# Designing a nanobody against the UPF0102 protein JGI4_01803

The surface this nanobody covers combines a helix, bearing both charged and hydrophobic side chains, with neighbouring strands and loops. It belongs to our target, the bacterial UPF0102 protein JGI4_01803.

Target sequence: MKENKGKLGEDIAVKFLVDKGYKILKRNYRYGHGEIDIIAMDRDVLVFVEVKMRFSDKFGAPEDSVTTAKRKQLKKIASAFLETHDVKFSECRFDFIGVMFKDRKFQINHIENAFQ

Starting nanobody: QVQLVESGGSLVQPGGSLRLSCAASGRTSSLYVMGWFRQAPGKEREFVAAISVISGSANYADSAKGRFTLSRDNTKNTVYLQMNSLKPDDTAVYYCAAVGLRSDRSPVLAFDYWGQGTQVTVSS

Here is the predicted structure of the unmutated complex.
């Protein structure tokens, strides 16, 4: 089985979201050549989540990796999800979860409405 | 609560291999990351590798990449650190550690559970 280096960060993010009361609907939803890491419900809000993990003191915050092109790709994938799944929601949003491992701890930065 | 017991530390020659085991017992259903740290004499305890109990996905410190492999068995309560191409610089006490659920929704998840350590010595 091929190891995905981002899956540890995703597992941490899922646990974090569940602890906050989110319901996980889908993980690693693929459309075309892209994917959305986590799709969840925050009460009646449908949330599309991008996760990035950084493991050392390398420069740059995890959230700096969400480019304009990536944002467009994620919106396309989210649209495909909505066209093919019957999910009731009041609104939707895109969140970012950065996971940084530093000083023997996973530091989680959850940015709601990270982009539009 | 949760107990972590390491085993497998020994004396090996440079270039040799060694497999460490860590068995978790107690309330293990609350664990979701297990890992290995090491501490050489006079140095700070440092991260070696961590593995998700959920997916089996592992991440490694730069010093371990390509030489060490972290895996778990099907029970998800035991993890193994396979160490190959060992060097004198790998000499340390190796500690198993684990991250469990927190009730406080904290944005910081720490390794709260630690084993007693197992000694690995690499010398000719």
């Amino acid at each position: 089985m091929k190891e995905n280096k981002g899956k540890l960060g995703e597992d941490i993010a899922v646990k974090f979201l569940v602890d906050k009361g989110y319901k996980i609907l889908k993980r690693n939803y693929r459309y075309g050549h892209g994917e959305i890491d986590i799709i969840a419900m925050d009460r009646d809000v449908l949330v599309f989540v991008e996760v990035k993990m950084r493991f050392s003191d390398k420069f740059g915050a995890p959230e700096d990796s969400v480019t304009t092109a990536k944002r467009k790709q994620l919106k396309k994938i989210a649209s495909a999800f909505l066209e093919t799944h019957d999910v009731k929601f009041s609104e939707c949003r895109f969140d970012f979860i950065g996971v940084m491992f530093k000083d023997r701890k996973f530091q989680i930065n959850h940015i709601e409405n990270a982009f539009q | 609560q949760v107990q972590l017991v390491e085993s497998g530390g020994s004396l090996v020659q440079p270039g040799g291999s060694l497999r460490l085991s860590c068995a978790a017992s107690g309330r293990t259903s609350s664990l979701y990351v297990m890992g290995w740290f090491r501490q050489a004499p006079g140095k700070e305890r440092e991260f070696v590798a961590a593995i998700s109990v959920i997916s089996g996905s592992a991440n490694y410190a730069d010093s371990a990449k390509g030489r060490f492999t972290l895996s778990r068995d099907n029970t998800k309560n035991t993890v193994y650190l396979q160490m190959n191409s060992l060097k004198p610089d790998d000499t340390a006490v190796y500690y198993c550690a684990a991250v469990g659920l927190r009730s406080d929704r904290s944005p910081v998840l720490a390794f709260d559970y630690w084993g007693q350590g197992t000694q690995v010595t690499v010398s000719s």

Every structure and change in binding here comes from computation, with none measured in the lab. Numbering runs sequentially along each chain, without an antibody scheme, and residues are the binder's unless marked as the target's. Each round mutates the parent, the best design so far.

## Round 1: P107Y

Does P107Y weaken or strengthen the binder's grip?

Prediction: It weakens it. Like the proline, Tyr107 in CDR3 hydrogen-bonds backbone to backbone with target Ile108, and it adds packing against that residue and target Phe16. These contacts do not explain the loss; perhaps proline's rigidity helps shape the loop.

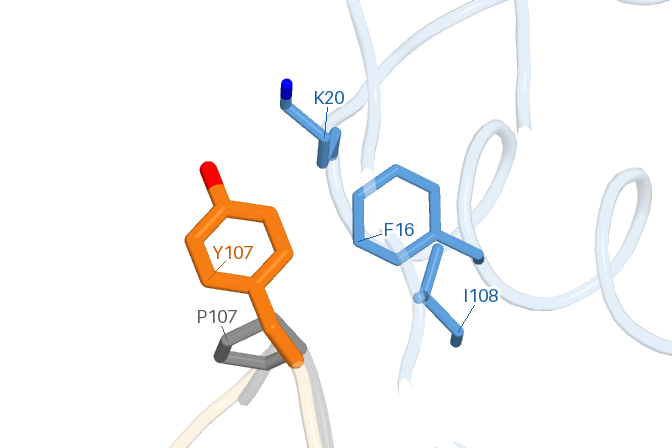
P107Y near target Phe16 and Ile108, with the old side chain gray, the new one orange and target residues blue. Each close-up shows one of several predicted models, with close polar atoms joined by dashes; only those that persist from model to model count as bonds in the text.

## Round 2: S55N + P107R

If S55N + P107R were the only difference from the parent, would binding remain the same?

Prediction: No, it would decrease. In the parent, Ser55 in CDR2 hydrogen-bonds to target Asp11, and Pro107 pairs with target Ile108. The variant has no reliable pose, so its contacts are unknown.

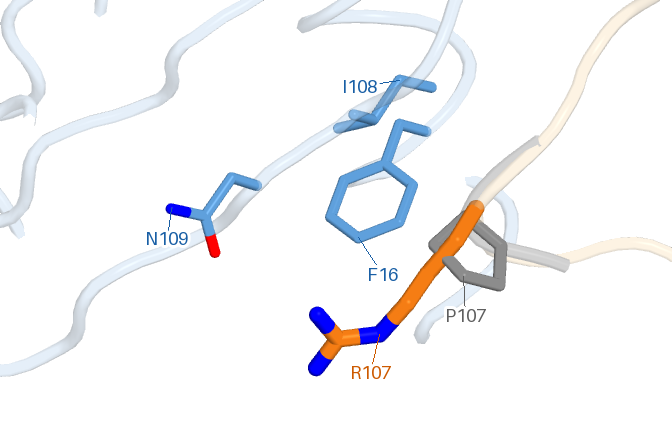
P107R near target Phe16, Ile108 and Asn109.

## Round 3: I54Y + S57V + P107I + F111E

Is I54Y + S57V + P107I + F111E a gain or a loss?

Prediction: Seemingly a large loss, with no dependable pose. The parent's Ile54 and Ser57 rest on target Asp11 and Lys7, and Phe111 on target Phe101 and Phe106. Glutamate plausibly suits that aromatic patch poorly, but no mutation is isolated.

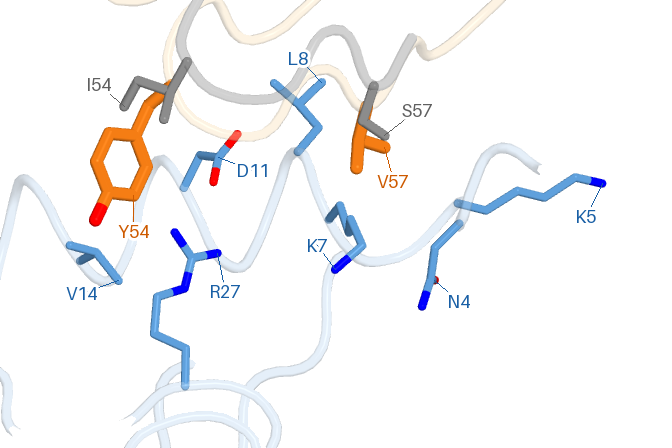
S57V and I54Y, laid onto the parent's pose, near target Lys7, Asp11 and Val14.

## Round 4: S57A + L101D

Does S57A + L101D loosen or tighten the grip?

Prediction: It tightens it. Ala57 still packs against target Lys7. In CDR3, Leu101 only grazed target Lys15, whereas Asp101 forms a salt bridge with it. That may outweigh the nearby like charge of target Asp19 and Val33's lost packing on target Leu8. This becomes the parent.

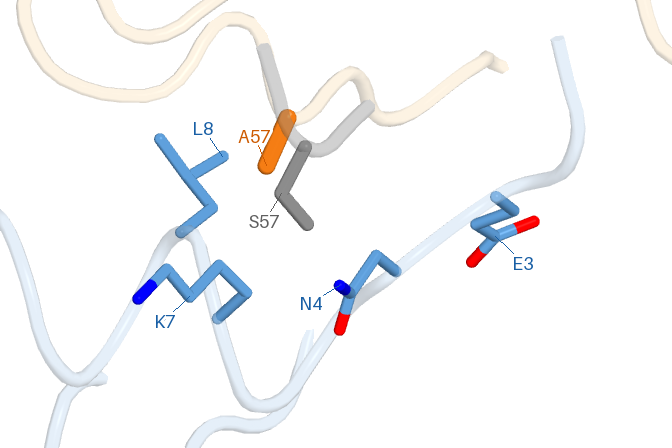
S57A near target Asn4, Lys7 and Leu8.

## Round 5: I54L + S55L + A58L + S106R

With I54L + S55L + A58L + S106R, would binding hold steady?

Prediction: No, it would fall. Leu54 reaches target Val14, but Leu58 finds no steady partner and Arg106 only brushes target Asp19 and Lys20. Leu55 cannot keep serine's hydrogen bond to target Asp11, a plausible cost.

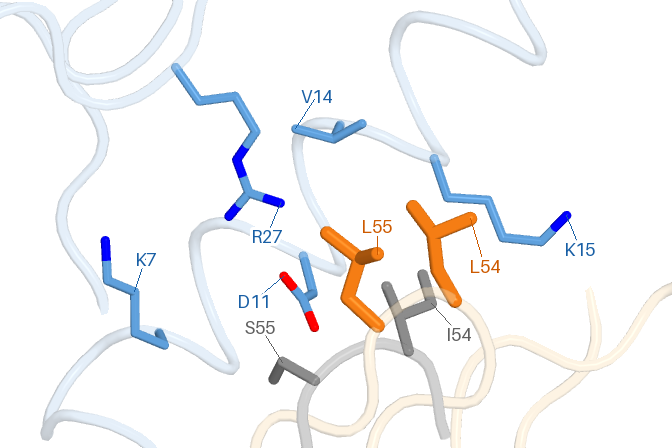
S55L and I54L near target Asp11, Val14 and Arg27.

## Round 6: S55D

Would you call S55D a gain or a loss?

Prediction: Seemingly a large loss, leaving no trustworthy pose. Serine's hydroxyl can donate a hydrogen bond to target Asp11; a second carboxylate would probably repel it instead.

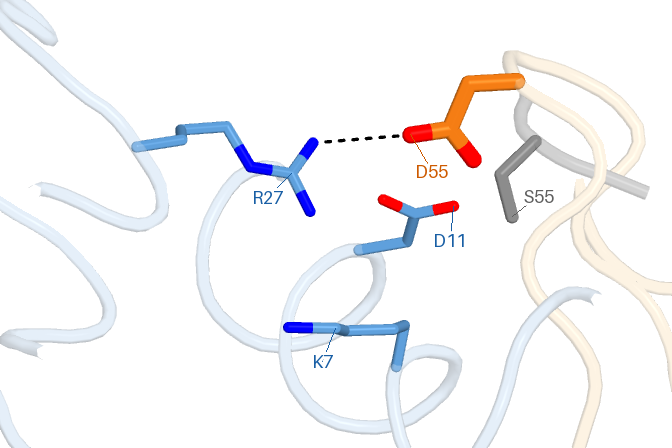
S55D near target Lys7, Asp11 and Arg27.

## Round 7: Y32F + N59K + S106L + F111L

Does Y32F + N59K + S106L + F111L weaken or strengthen the grip?

Prediction: It weakens it. Phe32 and Leu106 broaden their contact with the target helix. However, Lys59 loses asparagine's packing on target Lys5, and Leu111 keeps target Phe101 but no longer reaches target Phe106. Thinner coverage of that aromatic patch may contribute.

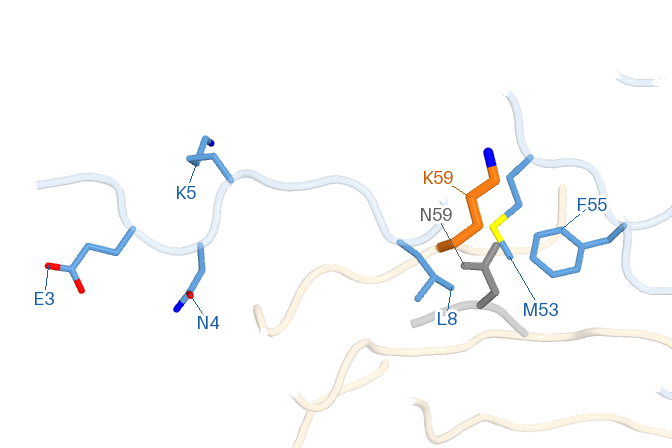
N59K near target Lys5, Leu8 and Phe55.

## Round 8: S106Y + F111L

If only S106Y + F111L changed, would binding stay the same?

Prediction: No, it would drop sharply, and no convincing pose emerges. Tyrosine adds bulk where Ser106 skimmed target Phe16, while leucine again removes the ring at 111. Either could be responsible.

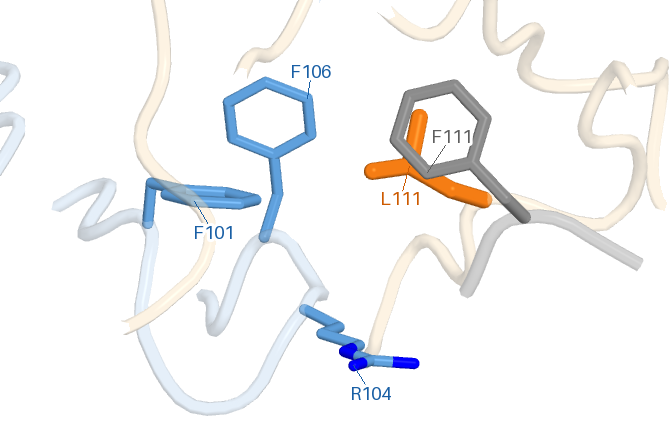
F111L near target Phe101, Arg104 and Phe106.

## Round 9: Y32F

Is Y32F alone a gain or a loss?

Prediction: Seemingly a gain. Tyr32 in CDR1 packed against target Lys15; Phe32 also reaches target Asp11 and Ile12, and Arg102's backbone gains a hydrogen bond to target Lys15. Without its hydroxyl, the ring presumably settles more closely against the helix. Round 7's loss thus likely came from its companions. Y32F is carried forward.

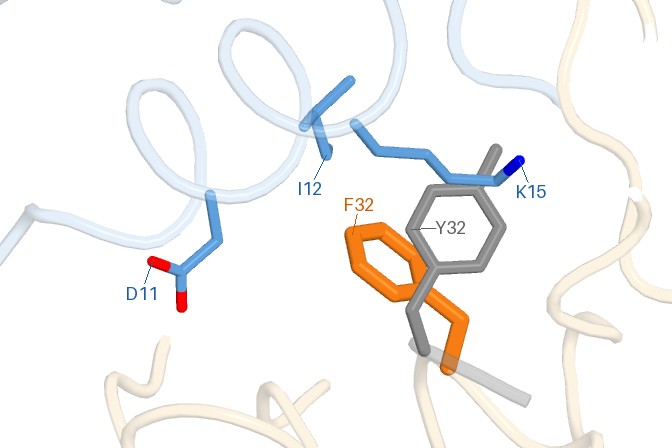
Y32F near target Asp11, Ile12 and Lys15.

## Round 10: S103G

Does S103G loosen or tighten the grip?

Prediction: Neither, it is essentially unchanged. Ser103 in CDR3 hardly met target Asp19, and glycine has no steady contact. Arg102's backbone hydrogen bond disappears at little apparent cost. The parent stays.

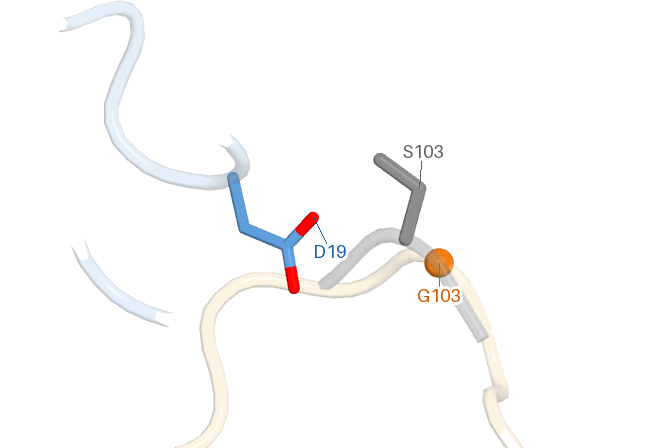
S103G near target Asp19.

## Round 11: S52M + N59Y

With S52M + N59Y, would binding remain the same?

Prediction: No, it would decrease greatly. Met52 packs against target Leu8 and Asp11 but gives up serine's hydrogen bond to the latter. Tyr59 keeps target Phe55 while trading target Leu8 for target Glu3 and Lys5. Added packing may be poor compensation for leaving a carboxylate short of a partner.

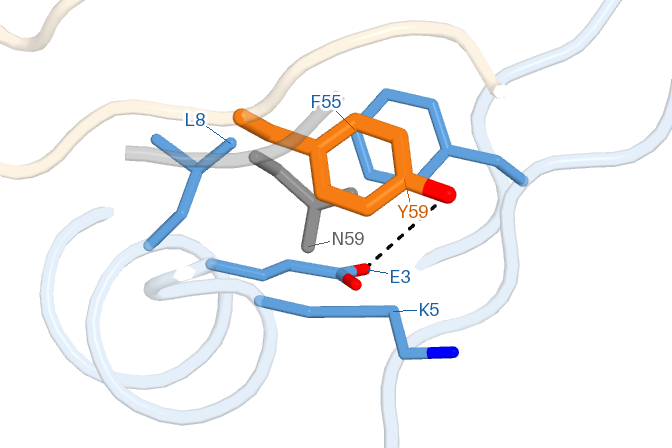
N59Y near target Glu3, Lys5, Leu8 and Phe55.

## Round 12: F32Y + A57G + L109T + F111N

Is F32Y + A57G + L109T + F111N a gain or a loss?

Prediction: Seemingly a heavy loss, without a credible pose. It undoes round 9 and removes the side chain resting on target Lys7. It also puts polar groups at 109 and 111, which probably suit target Ile12, Phe101, Phe106 and Ile108 poorly.

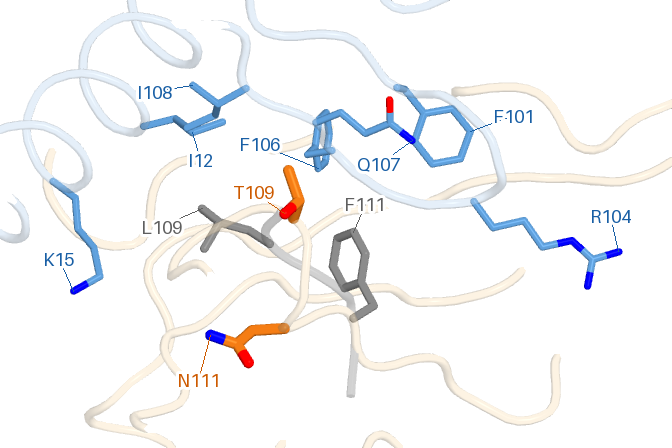
L109T and F111N near target Ile12, Phe101, Phe106 and Ile108.

## Round 13: G56A + A57V + R105K + L109G

Does G56A + A57V + R105K + L109G weaken or strengthen the grip?

Prediction: It weakens it greatly. Gly109 keeps the backbone bond to target Phe106 but loses all of leucine's packing, and Pro107's bond to target Ile108 goes too, suggesting a loosened CDR3. Although Val57 adds contact with target Asn4, Ala56 loses its bond there, and Lys105 leaves target Asp19.

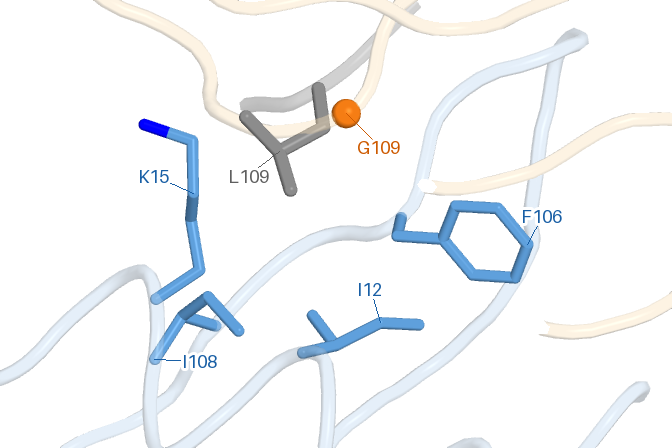
L109G near target Ile12, Phe106 and Ile108.

## Round 14: F32L + S52T + A58V + A110P

With F32L + S52T + A58V + A110P, would binding hold steady?

Prediction: No, it would fall. Thr52 preserves the hydrogen bond to target Asp11, while positions 58 and 110 make little contact before or after. Leu32 retains only target Lys15, so losing the ring's wider reach is a plausible cause.

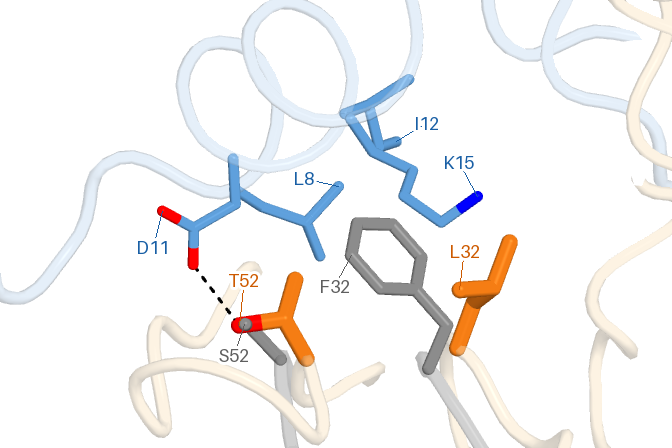
S52T and F32L near target Leu8, Asp11, Ile12 and Lys15.

## Round 15: V33I + S55T + A58T + R105G

Would you call V33I + S55T + A58T + R105G a gain or a loss?

Prediction: Seemingly a gain. Val33 in CDR1 only grazed target Leu8 and Phe106; the longer isoleucine packs against both and target Ile12. Thr55 keeps the hydrogen bond to target Asp11 and adds packing, while Thr58 has no steady partner. Gly105 gives up arginine's packing on target Asp19, which Ser103 now hydrogen-bonds. Better filling may explain the gain, and all four mutations join the parent.

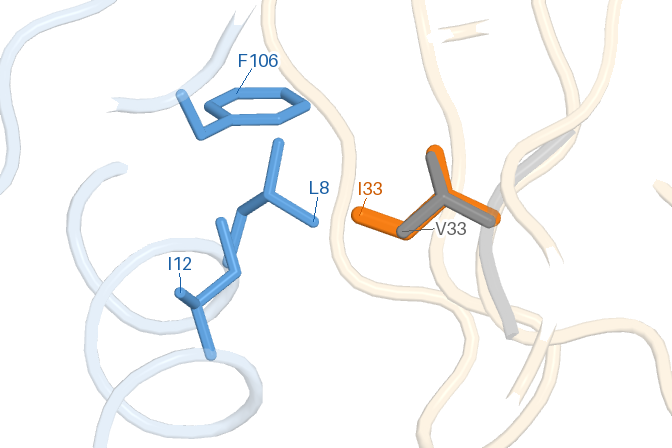
V33I near target Leu8, Ile12 and Phe106.

## Round 16: I54V + G100I + S103G + A110P

Does I54V + G100I + S103G + A110P loosen or tighten the grip?

Prediction: It tightens it. Val54 and Pro110 remain marginal contacts, Ile100 has no steady one, and Gly103 loses the hydrogen bond to target Asp19. Asp101 gains packing on target Lys15, but the contacts hardly explain the result; CDR3's shape may matter. All four are carried forward.

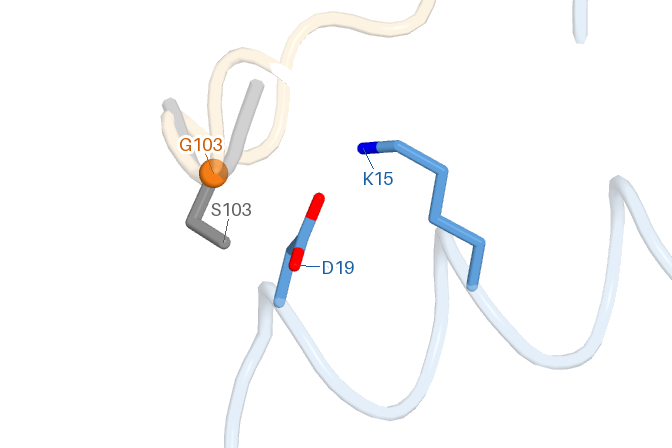
S103G near target Lys15 and Asp19.

## Round 17: I33L + L109W

If only I33L + L109W changed, would binding stay the same?

Prediction: No, it would decrease. Leu33 loses target Leu8. Trp109 reaches target Lys15 and Phe16 but stops packing against target Phe106, though their backbone bond survives. Fit may matter more here than bulk.

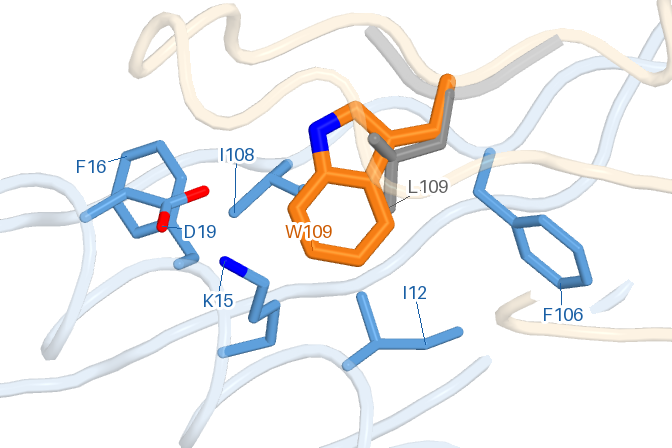
L109W near target Ile12, Lys15, Phe16 and Phe106.

## What this target wants

The best design comes from round 16 and is predicted to bind far better than the start, with a confidently modelled interface.

Final nanobody: QVQLVESGGSLVQPGGSLRLSCAASGRTSSLFIMGWFRQAPGKEREFVAAISVVTGATNYADSAKGRFTLSRDNTKNTVYLQMNSLKPDDTAVYYCAAVIDRGDGSPVLPFDYWGQGTQVTVSS

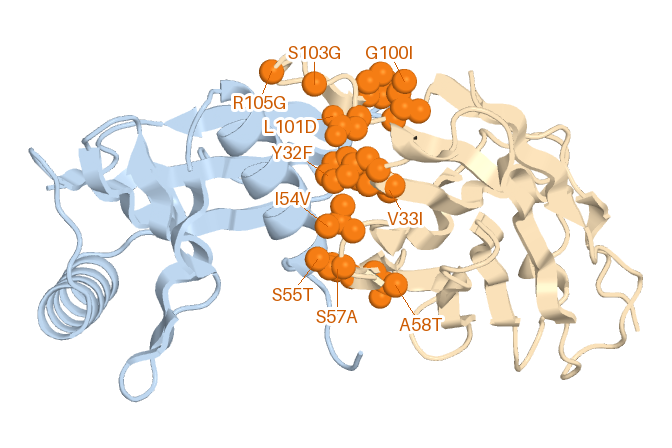
The final complex, with the target pale blue, the binder pale orange and side chains that differ from the start as orange spheres.

The predictions favor well-fitted hydrophobic side chains: Phe32, Ile33 and Leu109 around target Ile12, and Phe111 against target Phe101 and Phe106, supported by framework Phe37 and Phe47. CDR3 pairs with the target's backbone through Pro107, Leu109 and Phe111. On the helix, they favor small hydroxyl-bearing residues at 52 and 55 for target Asp11, and aspartate at 101 for target Lys15.

Single mutations support phenylalanine over tyrosine at 32, and argue against aspartate at 55 and tyrosine at 107. On the less certain evidence of combined mutations, the predictions also disfavor bulky residues at 52, replacing Phe111, and making position 109 polar, tiny or oversized.